# Fitting a minibinder to a response regulator receiver domain

A phenylalanine on a target helix is the landmark of this site, with side chains from two binder helices gathered around it. The target is a response regulator receiver domain-containing protein from Bauldia litoralis, and the binder is an 80-residue minibinder.

Target sequence: MKRTAGGPLSGLSVLIVEDEFLIAVEAQRIIEEAGAASAWPVNSVDAARKHLANQSVDVVILDMRLGDGDSGGLMAELLACGTPFVIASGLAMTHSHAAVVVMKPYRDIDLVDAILATMASSRNS

Starting binder: PREELRRAMMRLATPEQRKLVDPMVKFVERKLSPKGQRALIKLIEKYKSLDEVIELLSKGNKMEPDEFAALVEKKLREAQ

Predicted complex (target, then binder):
């Protein structure tokens, strides 16, 4: 259960915003197996906002097809705060901010690569 | 109840589903008290596939913890 250093996502805290249970569970597994320090699924925009108000996260996985319909608002908040994020979408979508998108259903490597891509775009060393 | 939950779910999992069991157990631990977890274990013992557990947890994912605990108890009573 506890992850050790050495995976591609080692040390990262990841918030997963996804209202479909199995998709959220798969994302959590993928991210934890990739070495993340934490992977925390929430099922709504409201739950995501509450988590972000209380905890620092390194990256957000945002499903654009949430039941409460306010994913666009959360995306705008993440952009304003400079928090890296990946959009999980069932359709190829272009956003005005050139957001990193992973197409559902995604493979393990697709999600990990998307996280790494958005982290690289937000932080250069 | 963690190890008992894992065993109950593993009994039902296909080889391809086994990877889901640990994150499903973590979900249950976040959502239910130890008492609710024991009720869930008893309910799962009556199931024939992990798909039934996935369906139940999918419903619980959209509920407050006390609502989900009540659903589990109700389904356990119905299964007796």
């Amino acid at each position: 259960m506890k992850r050790t250093a050495g995976g591609p996502l080692s040390g990262l805290s990841v918030l997963i915003v996804e209202d479909e249970f199995l998709i959220a569970v798969e994302a959590q597994r993928i991210i934890e197996e990739a070495g993340a320090a934490s992977a925390w699924p929430v099922n709504s925009v409201d739950a995501a906002r509450k988590h972000l108000a209380n905890q620092s996260v390194d990256v957000v996985i945002l499903d654009m097809r949430l039941g409460d319909g306010d994913s666009g608002g959360l995306m705008a908040e993440l952009l304003a705060c400079g928090t890296p994020f990946v959009i999980a979408s069932g359709l190829a979508m272009t956003h005005s901010h050139a957001a990193v998108v992973v197409m559902k259903p995604y493979r393990d490597i697709d999600l990990v690569d998307a996280i790494l891509a958005t982290m690289a775009s937000s932080r250069n060393s | 109840p963690r190890e008992e939950l894992r065993r109950a779910m593993m009994r039902l999992a296909t080889p391809e589903q086994r990877k889901l069991v640990d994150p499903m157990v973590k979900f249950v631990e976040r959502k239910l008290s130890p008492k609710g977890q024991r009720a869930l274990i008893k309910l799962i013992e009556k199931y024939k596939s992990l798909d039934e557990v996935i369906e139940l947890l999918s419903k619980g994912n959209k509920m407050e913890p006390d609502e989900f605990a009540a659903l589990v108890e109700k389904k356990l009573r119905e299964a007796q």

Every structure here is computed, and each outcome comes from comparing predicted interfaces rather than from measurement.

## 1. p.Leu20Asn

Problem: Binder Leu20, in helix 2, rests against target Leu22 and Glu26. True or false: p.Leu20Asn is predicted to cost the binder some binding.

Solution: True, predicted binding is weaker, and the starting design stays. The variant has no reliable placement on the target. Polar asparagine is probably a poor partner for the target's hydrophobic Leu22.

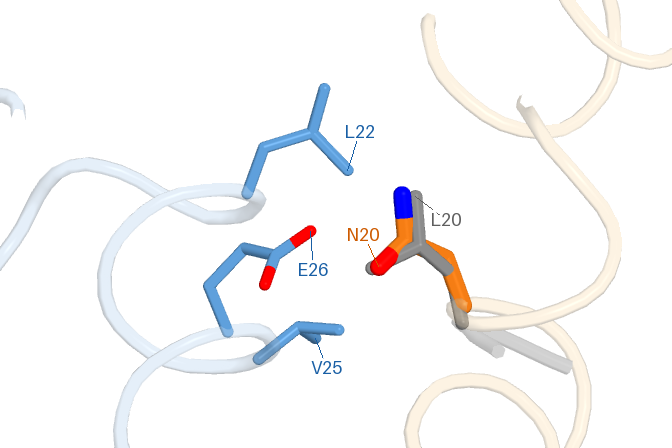
Binder p.Leu20Asn, with the old side chain in gray, the new one in orange, and target Leu22, Val25 and Glu26 in blue. Throughout, dashed lines are the polar contacts of just the one model drawn; the text goes by what most predictions agree on, which may be fewer bonds.

## 2. p.Val21Ile

Problem: Binder Val21, in helix 2, makes no lasting target contact. Identify the impact of p.Val21Ile on predicted binding strength.

Solution: Predicted strength is about the same, so valine stays. Isoleucine also fails to engage the target, which probably makes its extra carbon irrelevant.

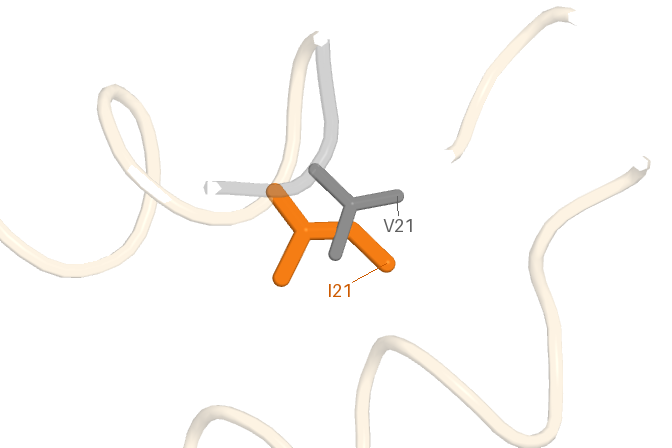
Binder p.Val21Ile, with no target residue near enough to draw.

## 3. p.Pro23Leu and p.Leu57His

Problem: Binder Pro23 (helix 2) touches target Val25, and binder Leu57 (helix 4) touches target Phe21. What happens to binding with p.Pro23Leu plus p.Leu57His?

Solution: It is predicted to fall sharply, and both mutations are dropped. No dependable complex emerges. Leucine may crowd the target's valine, or histidine may be too polar for its phenylalanine, but the effects cannot be separated.

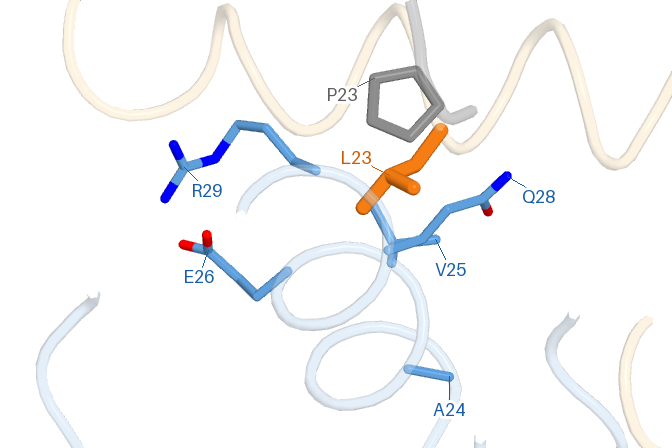
Binder p.Pro23Leu, overlaid on the earlier design's pose, near target Val25, Gln28 and Arg29.

## 4. p.Met24Tyr and p.Ser58Met

Problem: Binder Met24 (helix 2) and Ser58 (helix 4) both lie against target Phe21. True or false: p.Met24Tyr with p.Ser58Met would cost some predicted binding.

Solution: True, the predicted loss is large, and neither is kept. The binder's position becomes uncertain. Both replacements are bulkier, so either could overfill the space around the target's ring.

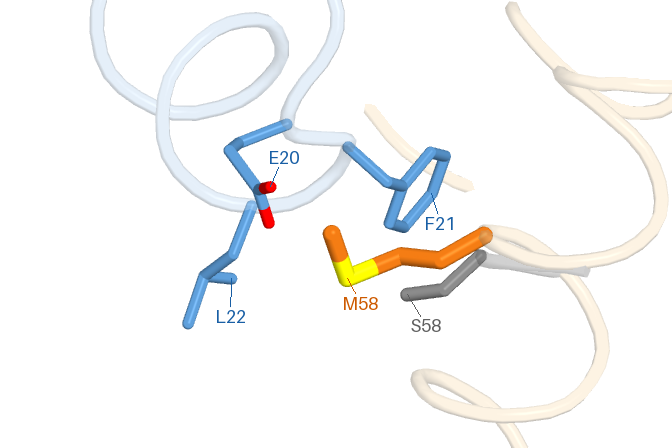
Binder p.Ser58Met, overlaid on the earlier design's pose, near target Glu20, Phe21 and Leu22.

## 5. p.Leu20Ala and p.Lys62Pro

Problem: Binder Leu20 contacts target Leu22 and Glu26, while binder Lys62 (helix 4) grazes target Asp19 and Asn43. Identify the impact of p.Leu20Ala with p.Lys62Pro.

Solution: Computed binding strength decreases greatly, and the pair is discarded. The model settles on no clear arrangement. Alanine may give up hydrophobic contact and proline may disrupt helix 4; either or both could be responsible.

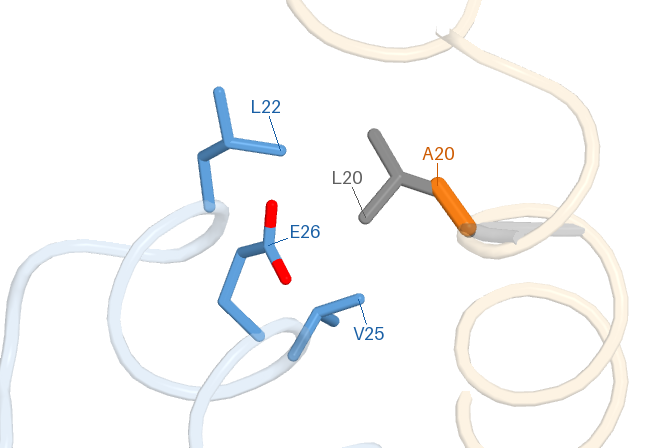
Binder p.Leu20Ala, overlaid on the earlier design's pose, near target Leu22, Val25 and Glu26.

## 6. p.Ser58Glu

Problem: Binder Ser58 sits against target Phe21. What happens to binding in the p.Ser58Glu variant?

Solution: It is predicted to go up, making this the best design so far. Glutamate touches the same ring and finds no new partner, so the contacts leave the gain unexplained.

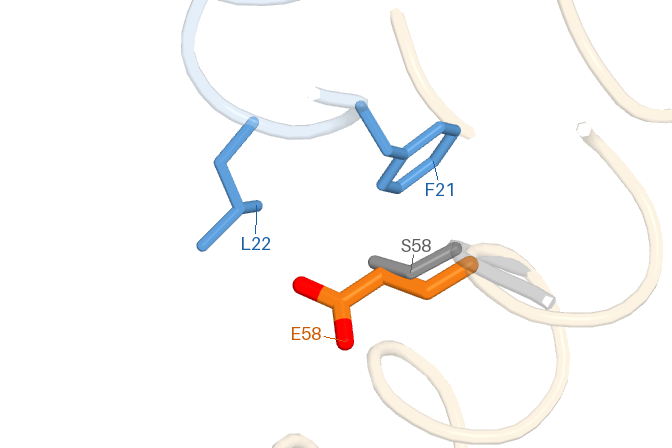
Binder p.Ser58Glu beside target Phe21 and Leu22.

## 7. p.Lys74Glu

Problem: Binder Lys74, in helix 5, has no regular partner on the target. True or false: p.Lys74Glu would cost some predicted binding.

Solution: False; predicted binding is retained, though the mutation is not carried forward. Glutamate has no partner either, so the charge reversal is probably too remote to matter.

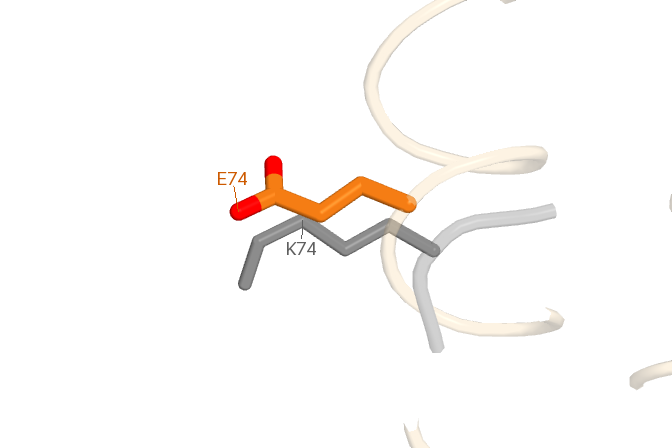
Binder p.Lys74Glu, with no target residue within drawing range.

## 8. p.Arg30Leu

Problem: Binder Arg30, in helix 2, leans on Trp40 and Pro41 in a target strand. Identify the impact of p.Arg30Leu.

Solution: Modelled binding strength decreases steeply, so arginine stays. The variant cannot be placed with confidence. Leucine presumably lacks the reach and the flat, charged tip that suit arginine to a tryptophan and its neighboring backbone.

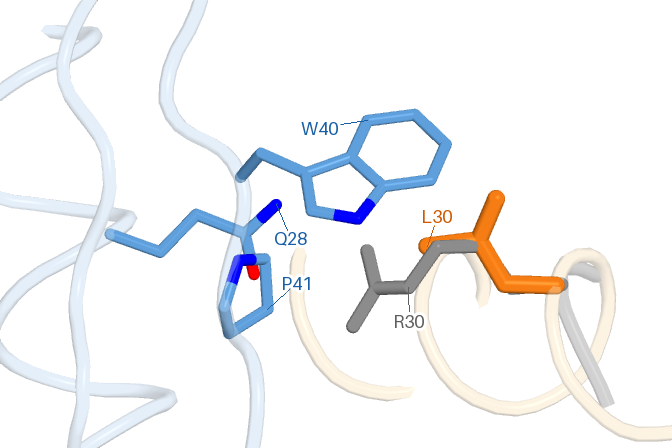
Binder p.Arg30Leu with target Gln28, Trp40 and Pro41.

## 9. p.Lys19Arg

Problem: In the best design so far, binder Lys19 (helix 2) forms a salt bridge with target Glu26 and touches the like-charged target Arg29. What happens to binding in the p.Lys19Arg variant?

Solution: It is expected to stay put, and lysine remains. Arginine makes the same contacts, apparently preserving the balance of attraction and repulsion.

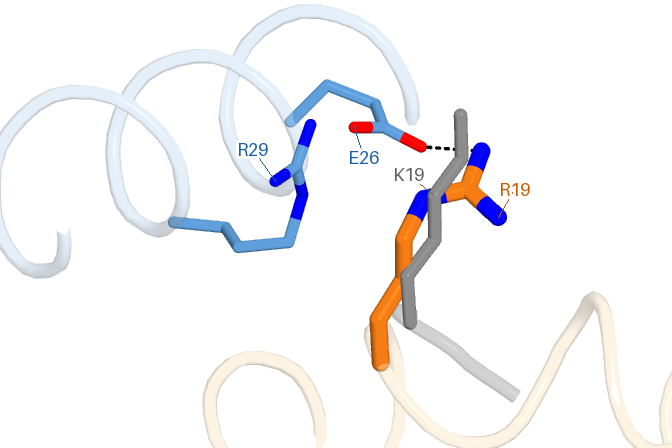
Binder p.Lys19Arg with target Glu26 and Arg29.

## 10. p.Asn61Trp

Problem: Binder Asn61, in helix 4, touches target Phe21, and its backbone hydrogen-bonds to target Asn43. True or false: p.Asn61Trp would cost some predicted binding.

Solution: False; it gains predicted binding and joins Glu58 in the best design so far. Tryptophan keeps those contacts, spreads across target Ala24, Pro41, Val42 and Asn43, and hydrogen-bonds to the backbone of target Asp19. Its broad indole ring likely fills space between the target's helix and strand while still offering a hydrogen-bond donor.

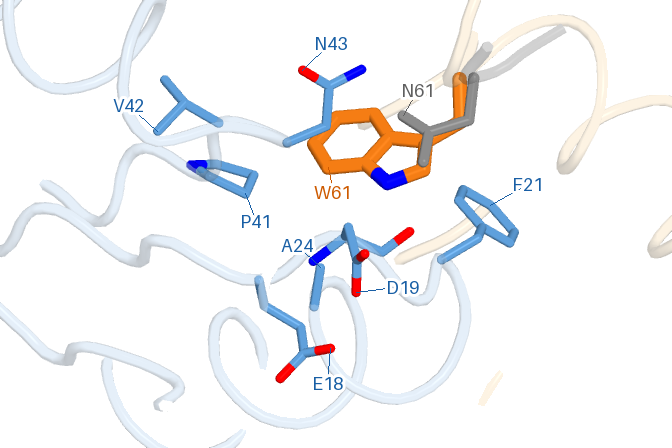
Binder p.Asn61Trp among target Asp19, Phe21, Ala24, Pro41, Val42 and Asn43.

## 11. p.Phe27Arg and p.Leu57Phe

Problem: Binder Phe27 (helix 2) and Leu57 (helix 4) both press against target Phe21. Identify the impact of p.Phe27Arg with p.Leu57Phe.

Solution: Predicted binding strength decreases greatly, and neither is adopted. No trustworthy binding geometry appears. Arginine may put a charge into a hydrophobic cluster, and phenylalanine may crowd it, but neither is tested alone.

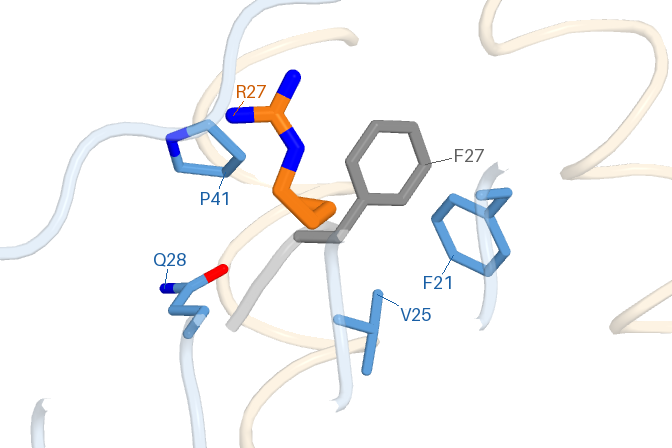
Binder p.Phe27Arg with target Phe21, Val25, Gln28 and Pro41.

## 12. p.Lys35Glu and p.Glu58Ser

Problem: Binder Lys35 (helix 3) has no persistent target contact, while binder Glu58 touches target Phe21. What happens to binding with p.Lys35Glu plus p.Glu58Ser, which restores the original serine?

Solution: It is predicted to go up, and both mutations enter the best design so far. Binder Glu35 has no target partner, and Ser58 only brushes target Phe21. Binder Trp61 gains a hydrogen bond to the backbone of target Glu18 and contact with target Glu20. The tryptophan may be better seated, but neither mutation can take the credit alone. The earlier benefit of binder Glu58 may have depended on its surroundings.

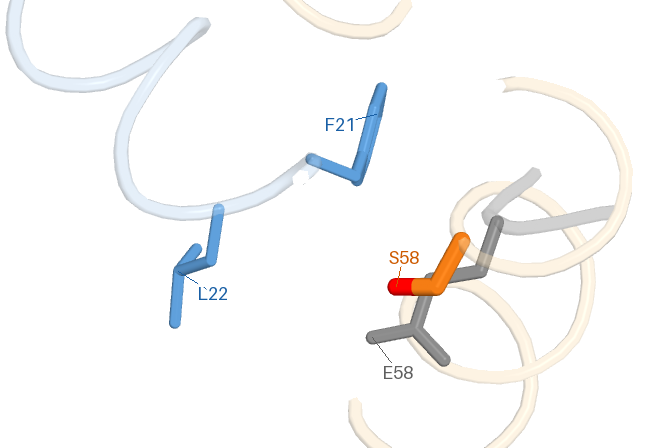
Binder p.Glu58Ser beside target Phe21 and Leu22.

## 13. p.Arg6Glu

Problem: Binder Arg6, in helix 1, does not consistently touch the target. True or false: p.Arg6Glu would cost some predicted binding.

Solution: False; predicted binding is retained, and arginine stays. Glutamate also lies outside the interface. Binder Asp22 now comes near the like-charged target Glu32, at no evident net cost.

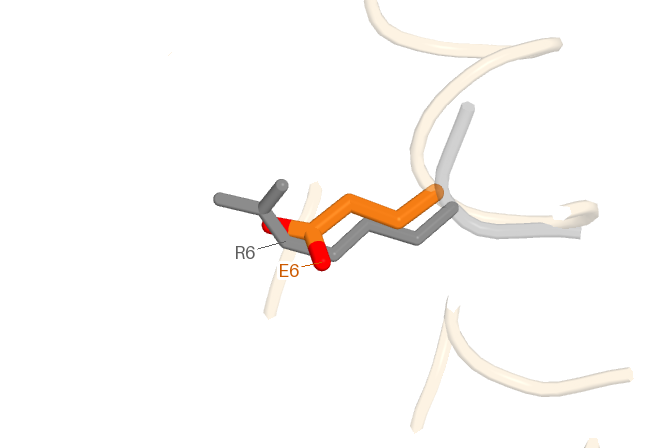
Binder p.Arg6Glu, with no target residue close enough to show.

## 14. p.Asp66Glu

Problem: Binder Asp66, in helix 5, lacks a stable target contact. Identify the impact of p.Asp66Glu.

Solution: Computed binding strength is essentially unaffected, and aspartate remains. Glutamate keeps the charge and gains no contact, which probably explains the tie.

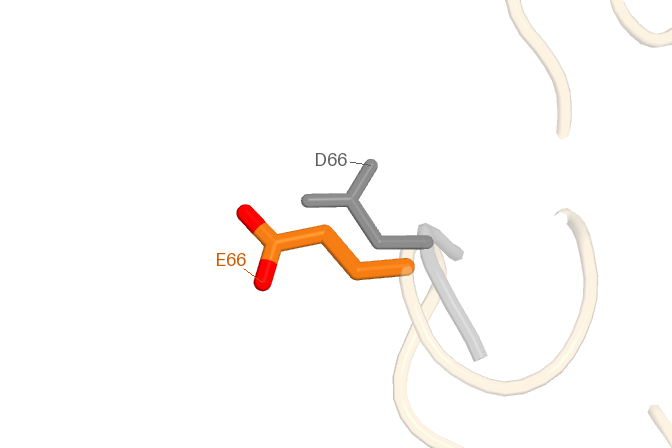
Binder p.Asp66Glu, with no target residue near enough to appear.

## 15. p.Arg30Tyr

Problem: Binder Arg30 now lies against target Trp40 and hydrogen-bonds to the backbone of target Pro41. What happens to binding in the p.Arg30Tyr variant?

Solution: It is predicted to go down, so arginine is kept. Tyrosine still meets the tryptophan but loses the hydrogen bond, suggesting that packing alone does only part of arginine's job.

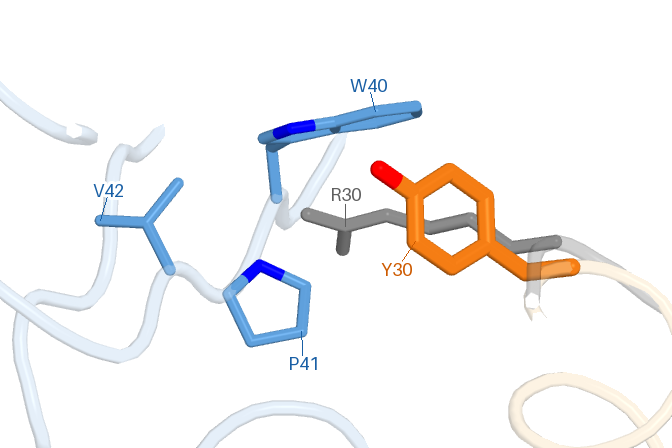
Binder p.Arg30Tyr with target Trp40, Pro41 and Val42.

## 16. p.Arg30Pro and p.Ile44Leu

Problem: Binder Arg30 engages target Trp40 and Pro41, whereas binder Ile44 (helix 3) has no lasting target contact. True or false: p.Arg30Pro with p.Ile44Leu would cost some predicted binding.

Solution: True, predicted binding is far weaker, and both are dropped. Neither new residue holds a contact with the target. Proline gives up arginine's interactions and may distort helix 2, making it the likelier cause, although p.Ile44Leu could contribute.

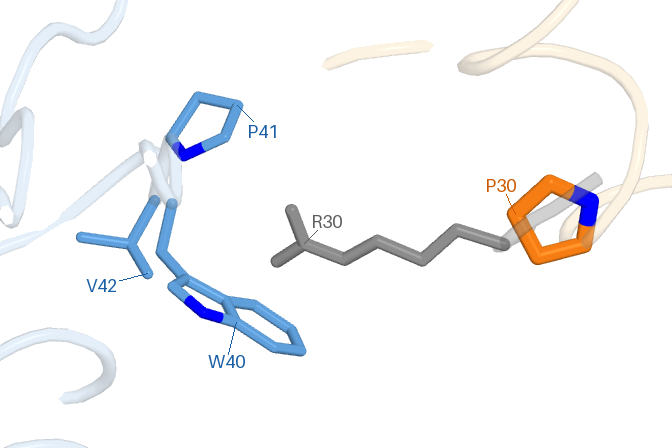
Binder p.Arg30Pro with target Trp40, Pro41 and Val42.

## What this target wants from a binder

The best design overall is variant 12, whose modelled interface is confident and whose predicted binding is far better than at the start. It carries p.Lys35Glu and p.Asn61Trp, with position 58 back to serine.

Final binder: PREELRRAMMRLATPEQRKLVDPMVKFVERKLSPEGQRALIKLIEKYKSLDEVIELLSKGWKMEPDEFAALVEKKLREAQ

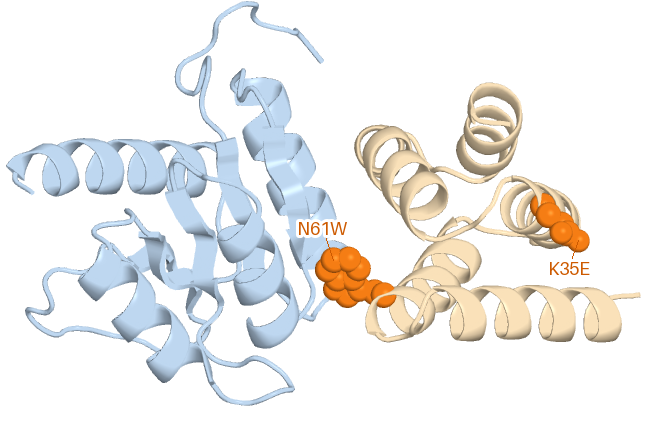
The final complex, with the target in pale blue, the binder in pale orange, and the side chains changed by p.Lys35Glu and p.Asn61Trp as orange spheres.

The predictions favor a hydrophobic cradle for target Phe21, built from binder Met24, Phe27, Leu57 and Trp61. Tryptophan at 61 also reaches the target's strand and hydrogen-bonds to the backbone of its Glu18 and Asp19.

Around this core, they favor a hydrophobic leucine at binder position 20 against target Leu22, and an arginine at 30 that both meets target Trp40 and bonds to the Pro41 backbone. Binder Pro23 covers target Val25, and binder Lys26 forms a salt bridge with target Glu32, though neither is tested alone. Binder position 19 accepts lysine or arginine.

The predictions argue against a short polar residue at binder position 20 and against replacing Arg30. Less certainly, because those mutations come in pairs, they disfavor new prolines within helices and added bulk or polarity at binder positions 24, 27 and 57. Single mutations outside the interface make little predicted difference.